Biochemist: The target is a nucleotidyltransferase from the Patescibacteria group, possibly just one domain of it.

Its sequence is: MNEIIASFGKSLQRLEEVLQVQKTIIARDAAIQRFEFTVELAWKSIQQFLRVQNIVCRSPKQCLEEAFKFGLVADNPLWLKMMEDRNLTVHTYNEETAEKIYSHLKDYLEPLGELREKLEKTTG

The starting antibody Fv is: VH: QVQLVQSGAEVKKPGSSVKVSCKASGGSFDVNSISWVRQAPGQGLEYLGWIIPIRDRAKYNEKFKGRVTITADKSTSTAYMELSSLRSEDTAVYYCARVLFNTKLGEERDYWGQGTMVTVSS VL: DVVMTQSPLSLPVTLGQPASISCRSSQSLVDDDGDSYLYWFQQRPGQSPRRLIYKASNRASGVPDRFSGSGSGTDFTLKISRVEAEDVGVYYCMQAYQSLSTFGQGTKLEIK

In silico complex, binder last:
Amino acid sequence: MNEIIASFGKSLQRLEEVLQVQKTIIARDAAIQRFEFTVELAWKSIQQFLRVQNIVCRSPKQCLEEAFKFGLVADNPLWLKMMEDRNLTVHTYNEETAEKIYSHLKDYLEPLGELREKLEKTTG
Amino acid sequence: QVQLVQSGAEVKKPGSSVKVSCKASGGSFDVNSISWVRQAPGQGLEYLGWIIPIRDRAKYNEKFKGRVTITADKSTSTAYMELSSLRSEDTAVYYCARVLFNTKLGEERDYWGQGTMVTVSS
Amino acid sequence: DVVMTQSPLSLPVTLGQPASISCRSSQSLVDDDGDSYLYWFQQRPGQSPRRLIYKASNRASGVPDRFSGSGSGTDFTLKISRVEAEDVGVYYCMQAYQSLSTFGQGTKLEIK
């Protein structure tokens, strides 16, 4: 838990790396797994940072809303879309869903990267 | 490097007000909350409230609602706690505190001011 | 508001012996991912408080490993495996489950 923000950064880096690899079924499935983990760490990193600032949030949606109010993330509709895709990986997994989610992953790198940068800049 | 320095001790009469300052150095003043905690002689710690300077977002303990005001001056990196309508039971050491987050280590560190003794007596 | 209740309030201990302090909250401090938002602070005589334990069981930087926290939900314990002279002071639990924290009453640890 003490390293959740650092783990977020490493997870995002690994997602970035796999998205540069030639697409195969193995690379696609690895990217989706890394995406699921990265999104989980992203909202938990937001939660941990905000709680240090006395702002309590207890769900991915609530934490994103508070992060936007705080100025930690931009009002970017991709945040909601990536939460929806993450939920699909947890509840439903088939070839059609995997291809759909994979086709979105590159777009998510920018908002995730912006969050990583913001979190790194707020250390004392 | 990271330091919180508070204003000096004060003696006040009942019914008056006190304003304690807390100058922060190190870390970012704007995005890190500053909390106020008091301790009456021989008693425990009691939270008064906090402020996040970037948006002047503050929250107060309901016990003190209407008597406590917490503010921040970003230009001087100084937070203030003002307690009005003072009573003898407000005699206490008043502390400011902040928590800084080290993203490389994923850990939190707390920093406390030296405390300000406020004595309320007739 | 969440009420934090500590026991004992006074704890005389012989040097080198273990010490145990209990803290109970009026409601669960556990969030969805299993973290308990319970913190322990130490205040040595004449000093400002300092954090010992965050999120029930994690030692803060610079805290000796003879200090340990345990518990989840509503019941929490701070243990000192072998009390040293420098451990004299008052120990507080605090909840940070809500946006405004509350402290327990404090436990004064003294050497017999």

Where does the antibody sit?

Structural biologist: On helices and adjoining loops, around target R51, V52, Q53, N54 and F70. Numbering runs sequentially along each chain, without an antibody scheme. Every structure and outcome here is computed, not measured.

Biochemist: We compare each round with the best design so far, the template. What about heavy S to T at position 33 with light Y to R at position 97?

Structural biologist: The modelled interaction gets much weaker. Heavy S33 hydrogen-bonds to target Q53 and N54, and light Y97 to target R51 and R58. Those arginines might repel another, but the variant cannot be placed reliably.

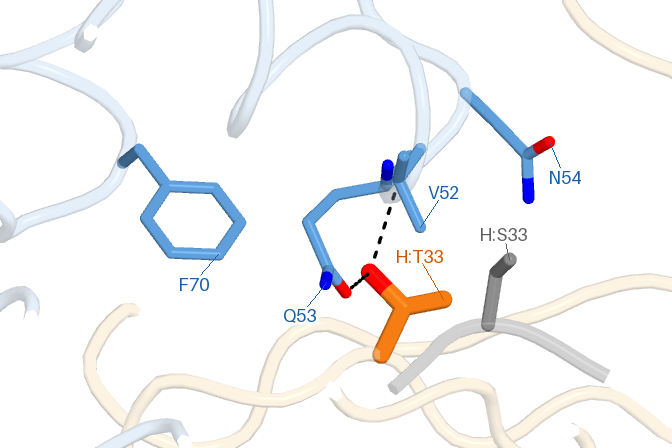
Heavy S to T at position 33 near target Q53 and N54, with the old side chain gray, the new orange and target residues blue. Each close-up shows one of several predicted models, with close polar atoms joined by dashes; some don't hold up in repeat predictions, and the text doesn't count them.

Biochemist: Heavy W to N at position 50, with light A to Y at position 96?

Structural biologist: Much weaker in the model. Heavy W50 rests against target N54, and the light A96 backbone bonds to target R51. Lost packing or crowding could be responsible; the new geometry is uncertain.

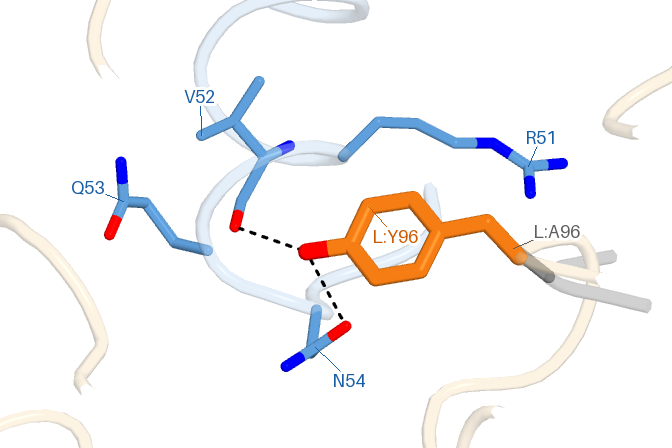
Light A to Y at position 96, near target R51 and N54.

Biochemist: Light Y to Q at position 97 and S to L at position 99?

Structural biologist: The predicted interaction weakens sharply, leaving no dependable pose. The ring lying against target R58 is removed, while light S99 only grazes target N54 and V56. Either mutation could be responsible.

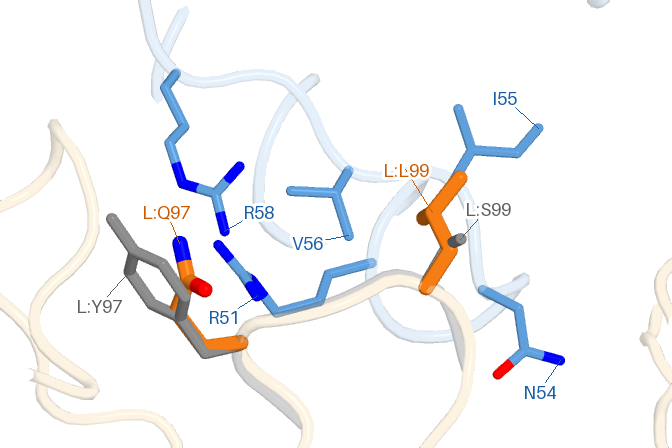
Light Y to Q at position 97 and S to L at position 99, overlaid on the template's pose near target N54 and R58.

Biochemist: Heavy I to P at position 52, plus light N to W at position 58?

Structural biologist: The modelled interaction is weaker. Heavy I52 touches target Q53, I55 and F70, whereas light N58 has no consistent partner. I suspect the proline, though the variant's placement is unclear.

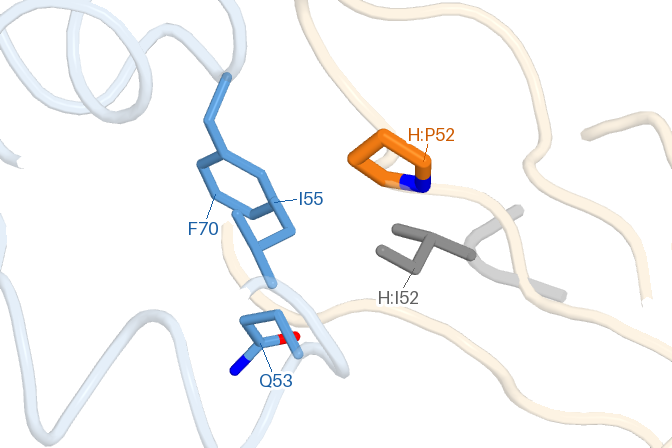
Heavy I to P at position 52, near target Q53, I55 and F70.

Biochemist: Heavy S to G at position 35 alone?

Structural biologist: That weakens the modelled interaction. The serine only brushes target N54 and the new pose is unreliable, so contacts don't explain it.

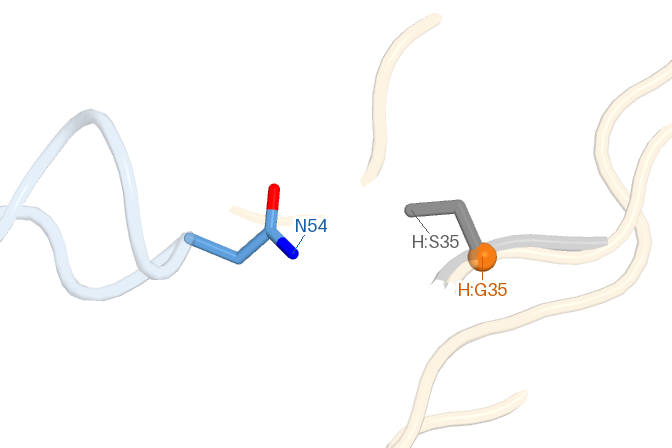
Heavy S to G at position 35, overlaid on the template's pose near target N54.

Biochemist: Heavy N to L at position 32, with light Y to N at position 54?

Structural biologist: Predicted binding gets weaker. Heavy N32 skims target Q53, and light Y54, in the framework, hydrogen-bonds to target N2. Their replacements' contacts are unresolved, and I cannot separate the effects.

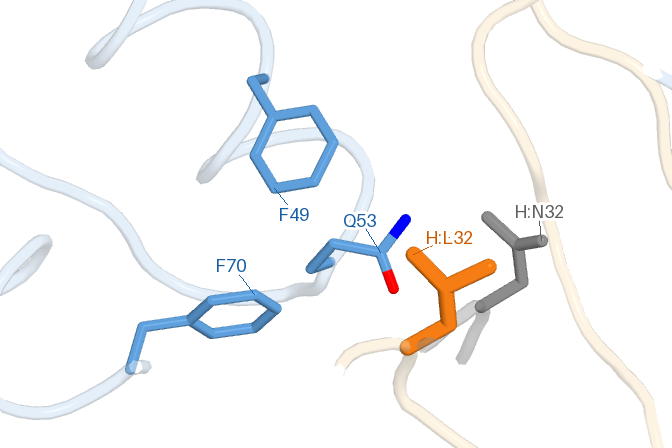
Heavy N to L at position 32, near target F49, Q53 and F70.

Biochemist: Heavy S to T at position 33 and F to M at position 101, plus light Y to K at position 97?

Structural biologist: A weaker modelled interaction, with an uncertain pose. All three alter contacting residues, including heavy F101, whose ring meets target I5 and Q48.

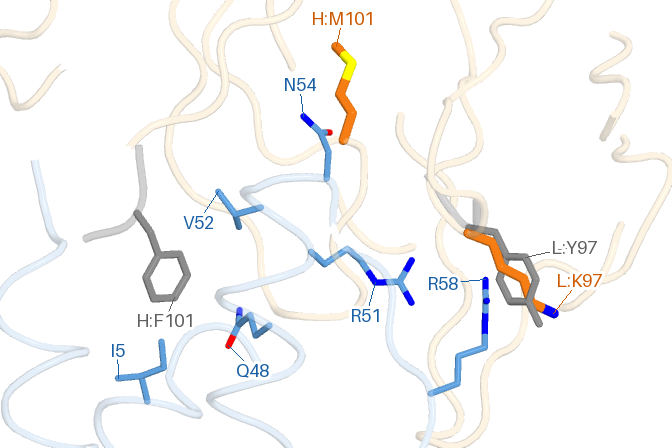
Heavy F to M at position 101 and light Y to K at position 97, overlaid on the template's pose near target I5, Q48 and R58.

Biochemist: Heavy F to Y at position 101, with light Y to L at position 97?

Structural biologist: The model has it weaker. The added hydroxyl may sit poorly near target I5, or target R58 may miss its aromatic partner. No trustworthy structure settles which.

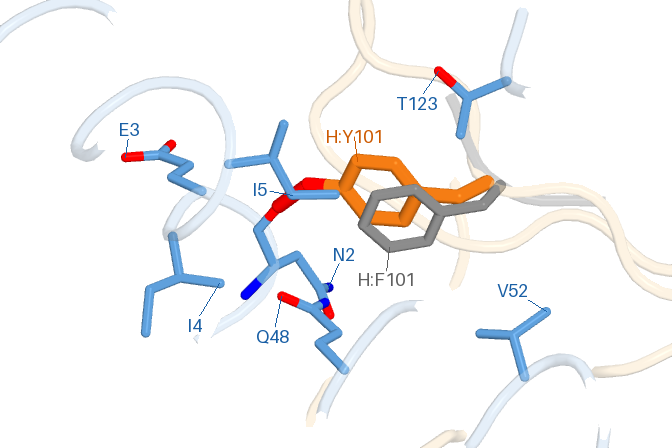
Heavy F to Y at position 101, near target I5 and Q48.

Biochemist: Heavy G to S at both positions 27 and 106?

Structural biologist: The modelled interaction is essentially unchanged, so the template stays. Heavy position 27 still grazes target G124, while 106 loses its backbone bond to target N2. Target R58 loses a hydrogen bond from light Y97 but gains packing from light D31, perhaps compensating.

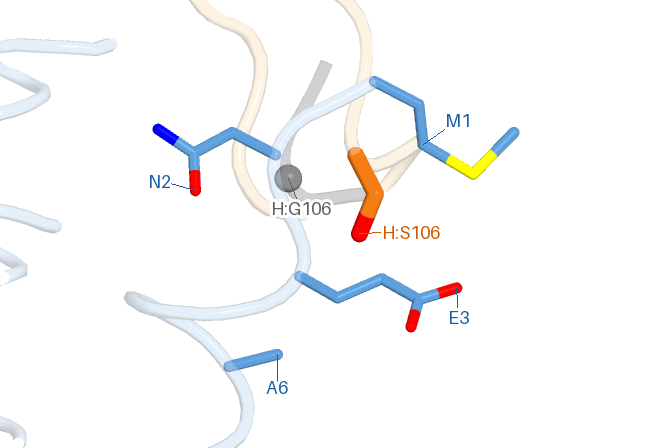
Heavy G to S at position 106, near target M1, N2 and A6.

Biochemist: Heavy V to L at position 99?

Structural biologist: Predicted binding becomes far weaker. The valine sits against target V52, and leucine may be too long there, though no reliable pose shows a clash.

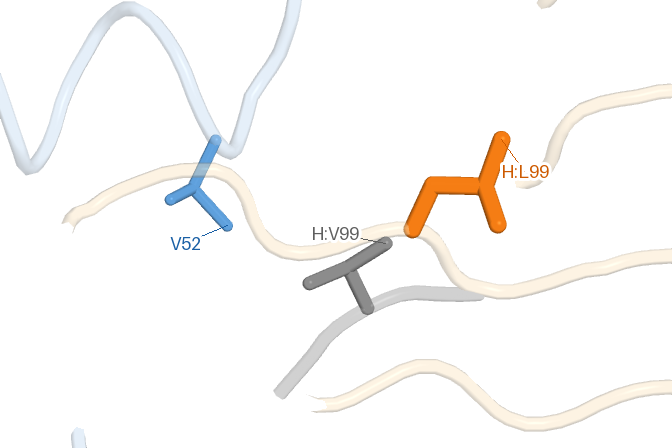
Heavy V to L at position 99, overlaid on the template's pose near target V52.

Biochemist: Light D to S at position 31, Y to H at position 97 and S to V at position 99?

Structural biologist: Much weaker in the model, and hard to place. Light D31 and S99 make only glancing contacts, so losing Y97 against target R58 is my suspect, but it never changes alone.

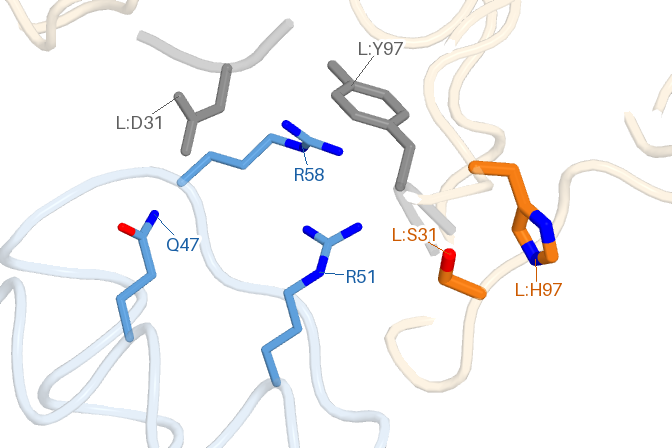
Light Y to H at position 97 and D to S at position 31, near target R51 and R58.

Biochemist: Heavy N to D at position 32, with light Y to D at position 37?

Structural biologist: The modelled interaction weakens greatly. In the template, light Y37 leans on target R51 and heavy N32 lies beside target Q53. Burying a new charge might be costly, but where the aspartates end up is unclear.

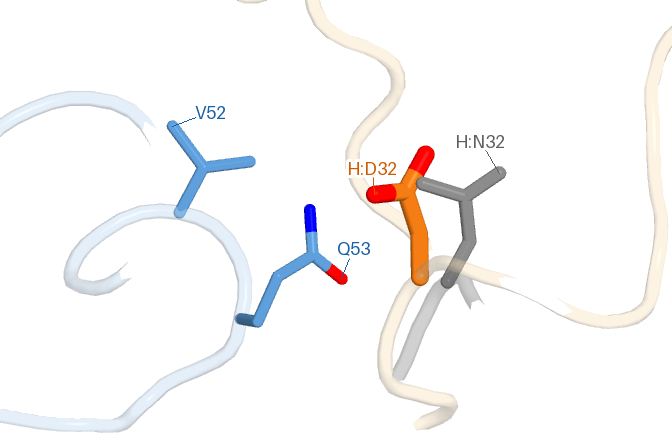
Heavy N to D at position 32, overlaid on the template's pose near target V52 and Q53.

Biochemist: Heavy G to P at position 106?

Structural biologist: Far weaker predicted binding, without a settled pose. The serine variant loses glycine's bond to target N2 at little cost, so proline's backbone restriction is the likelier problem.

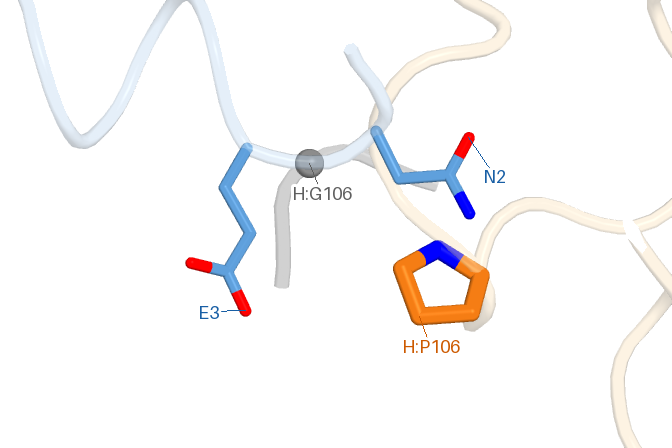
Heavy G to P at position 106, overlaid on the template's pose near target N2 and E3.

Biochemist: Heavy V to Y at position 31, with light Y to L at position 54?

Structural biologist: The modelled interaction gets much stronger, and this becomes the template. Heavy Y31 keeps valine's contact with target F70, reaches T122 and hydrogen-bonds to K118. Light L54 lets go of target N2, while heavy F101 and T103 gain backbone bonds to target G124. Some contacts go, including heavy T103 against target I5. Tyrosine's reach plausibly helps, but the mutations arrive together.

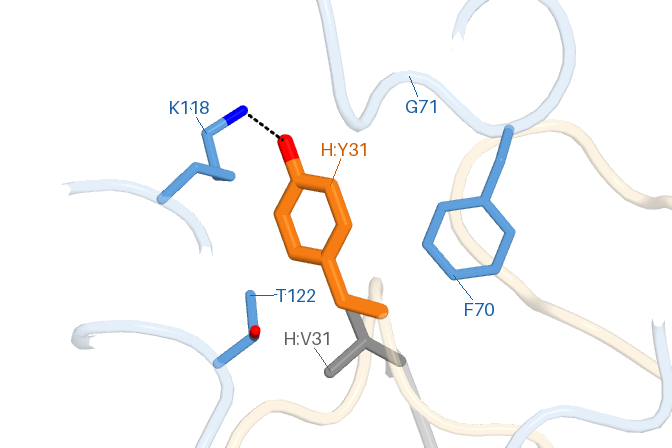
Heavy V to Y at position 31, near target F70, K118 and T122.

Biochemist: Heavy I to L at position 54?

Structural biologist: Stronger in the model, so it carries forward. Isoleucine scarcely reaches target F70, whereas leucine settles against F70 and G71. Branching farther from the backbone apparently fits this patch better.

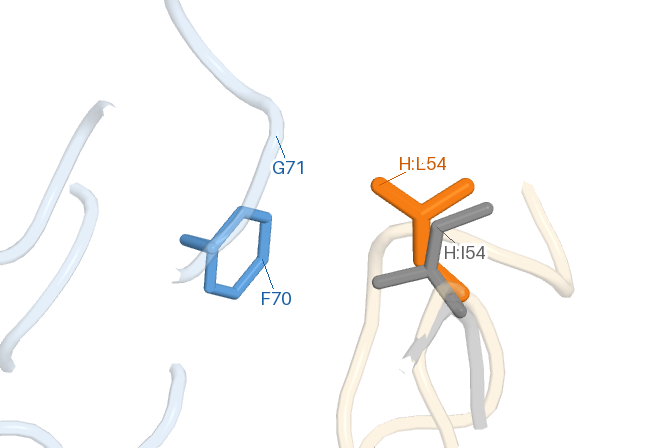
Heavy I to L at position 54, near target F70 and G71.

Biochemist: Heavy I to V at position 52 and T to R at position 103?

Structural biologist: Predicted binding strengthens, and both join the template. Heavy V52 keeps target F70 but releases I55. Heavy R103 retains threonine's backbone bond to target G124 and now packs against it. Arginine might suit the negatively charged chain terminus, though neither mutation is isolated.

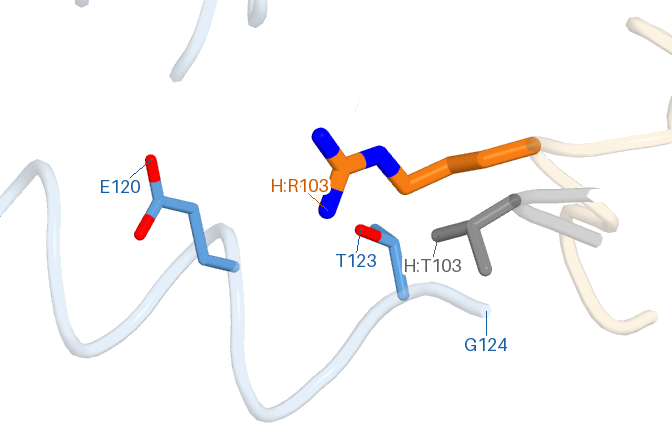
Heavy T to R at position 103, near target E120, T123 and G124.

Biochemist: Heavy A to T at position 58, with light Y to D at position 37 and A to H at position 96?

Structural biologist: The modelled interaction gets stronger, and all three are kept. Light D37 replaces ring packing with a salt bridge to target R51. Light H96 keeps its backbone bond to R51 and adds hydrogen bonds to that residue's backbone and target N54. Heavy T58, like the alanine, has no steady partner. Elsewhere, heavy S35 bonds to target N54 and light D32 pairs with target K44, while light Y97 loses its bond to R51.

Light D37 also appears in an earlier, much weaker prediction, so its value may depend on context, or heavy D32 may explain that loss.

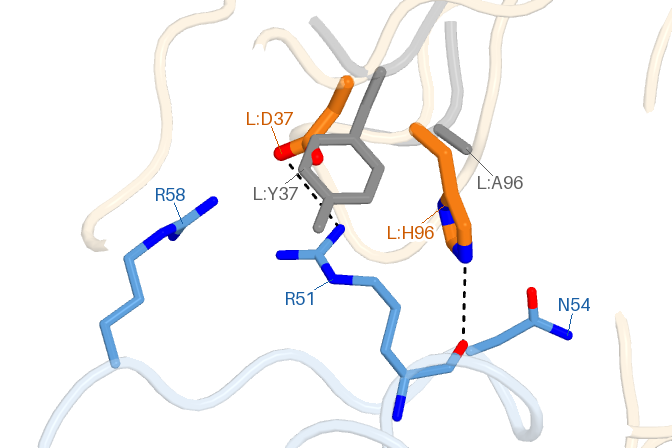
Light A to H at position 96 and Y to D at position 37, near target R51, N54 and R58.

Biochemist: Which design ranks highest overall?

Structural biologist: That one, with a modelled interaction far stronger than the start's: VH: QVQLVQSGAEVKKPGSSVKVSCKASGGSFDYNSISWVRQAPGQGLEYLGWIVPLRDRTKYNEKFKGRVTITADKSTSTAYMELSSLRSEDTAVYYCARVLFNRKLGEERDYWGQGTMVTVSS VL: DVVMTQSPLSLPVTLGQPASISCRSSQSLVDDDGDSDLYWFQQRPGQSPRRLILKASNRASGVPDRFSGSGSGTDFTLKISRVEAEDVGVYYCMQHYQSLSTFGQGTKLEIK

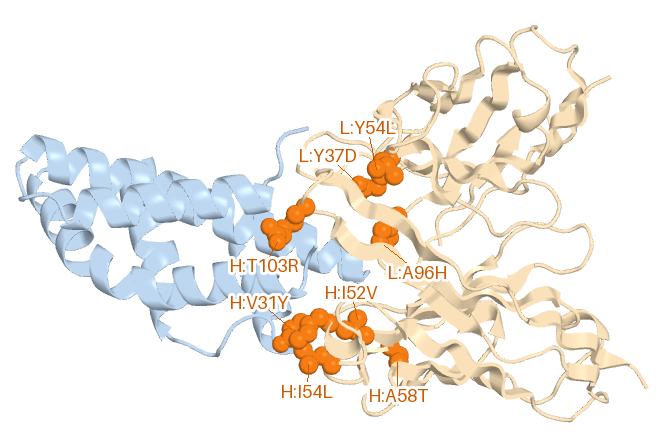
The final complex, with the target pale blue, the binder pale orange and side chains differing from the start as orange spheres.

Biochemist: So what does this target want?

Structural biologist: The predictions favor hydrophobic cover on target F70 from heavy Y31, V52 and L54, with the tyrosine also bonding to target K118. Around target Q53 and N54, they favor hydrogen bonds from heavy N32, S33 and S35 and light H96, beside heavy W50's ring. Target K44, R51 and R58 suit acidic partners, light D31, D32 and D37, with light Y97 against R58. Heavy F101 and R103 hold target G124 through their backbones, although that end could differ in a longer protein.

Single mutations argue against glycine at heavy 35, leucine at heavy 99 and proline at heavy 106. Replacing heavy N32, S33 or F101, or light Y97, also looks unfavorable, but that evidence comes only from combinations.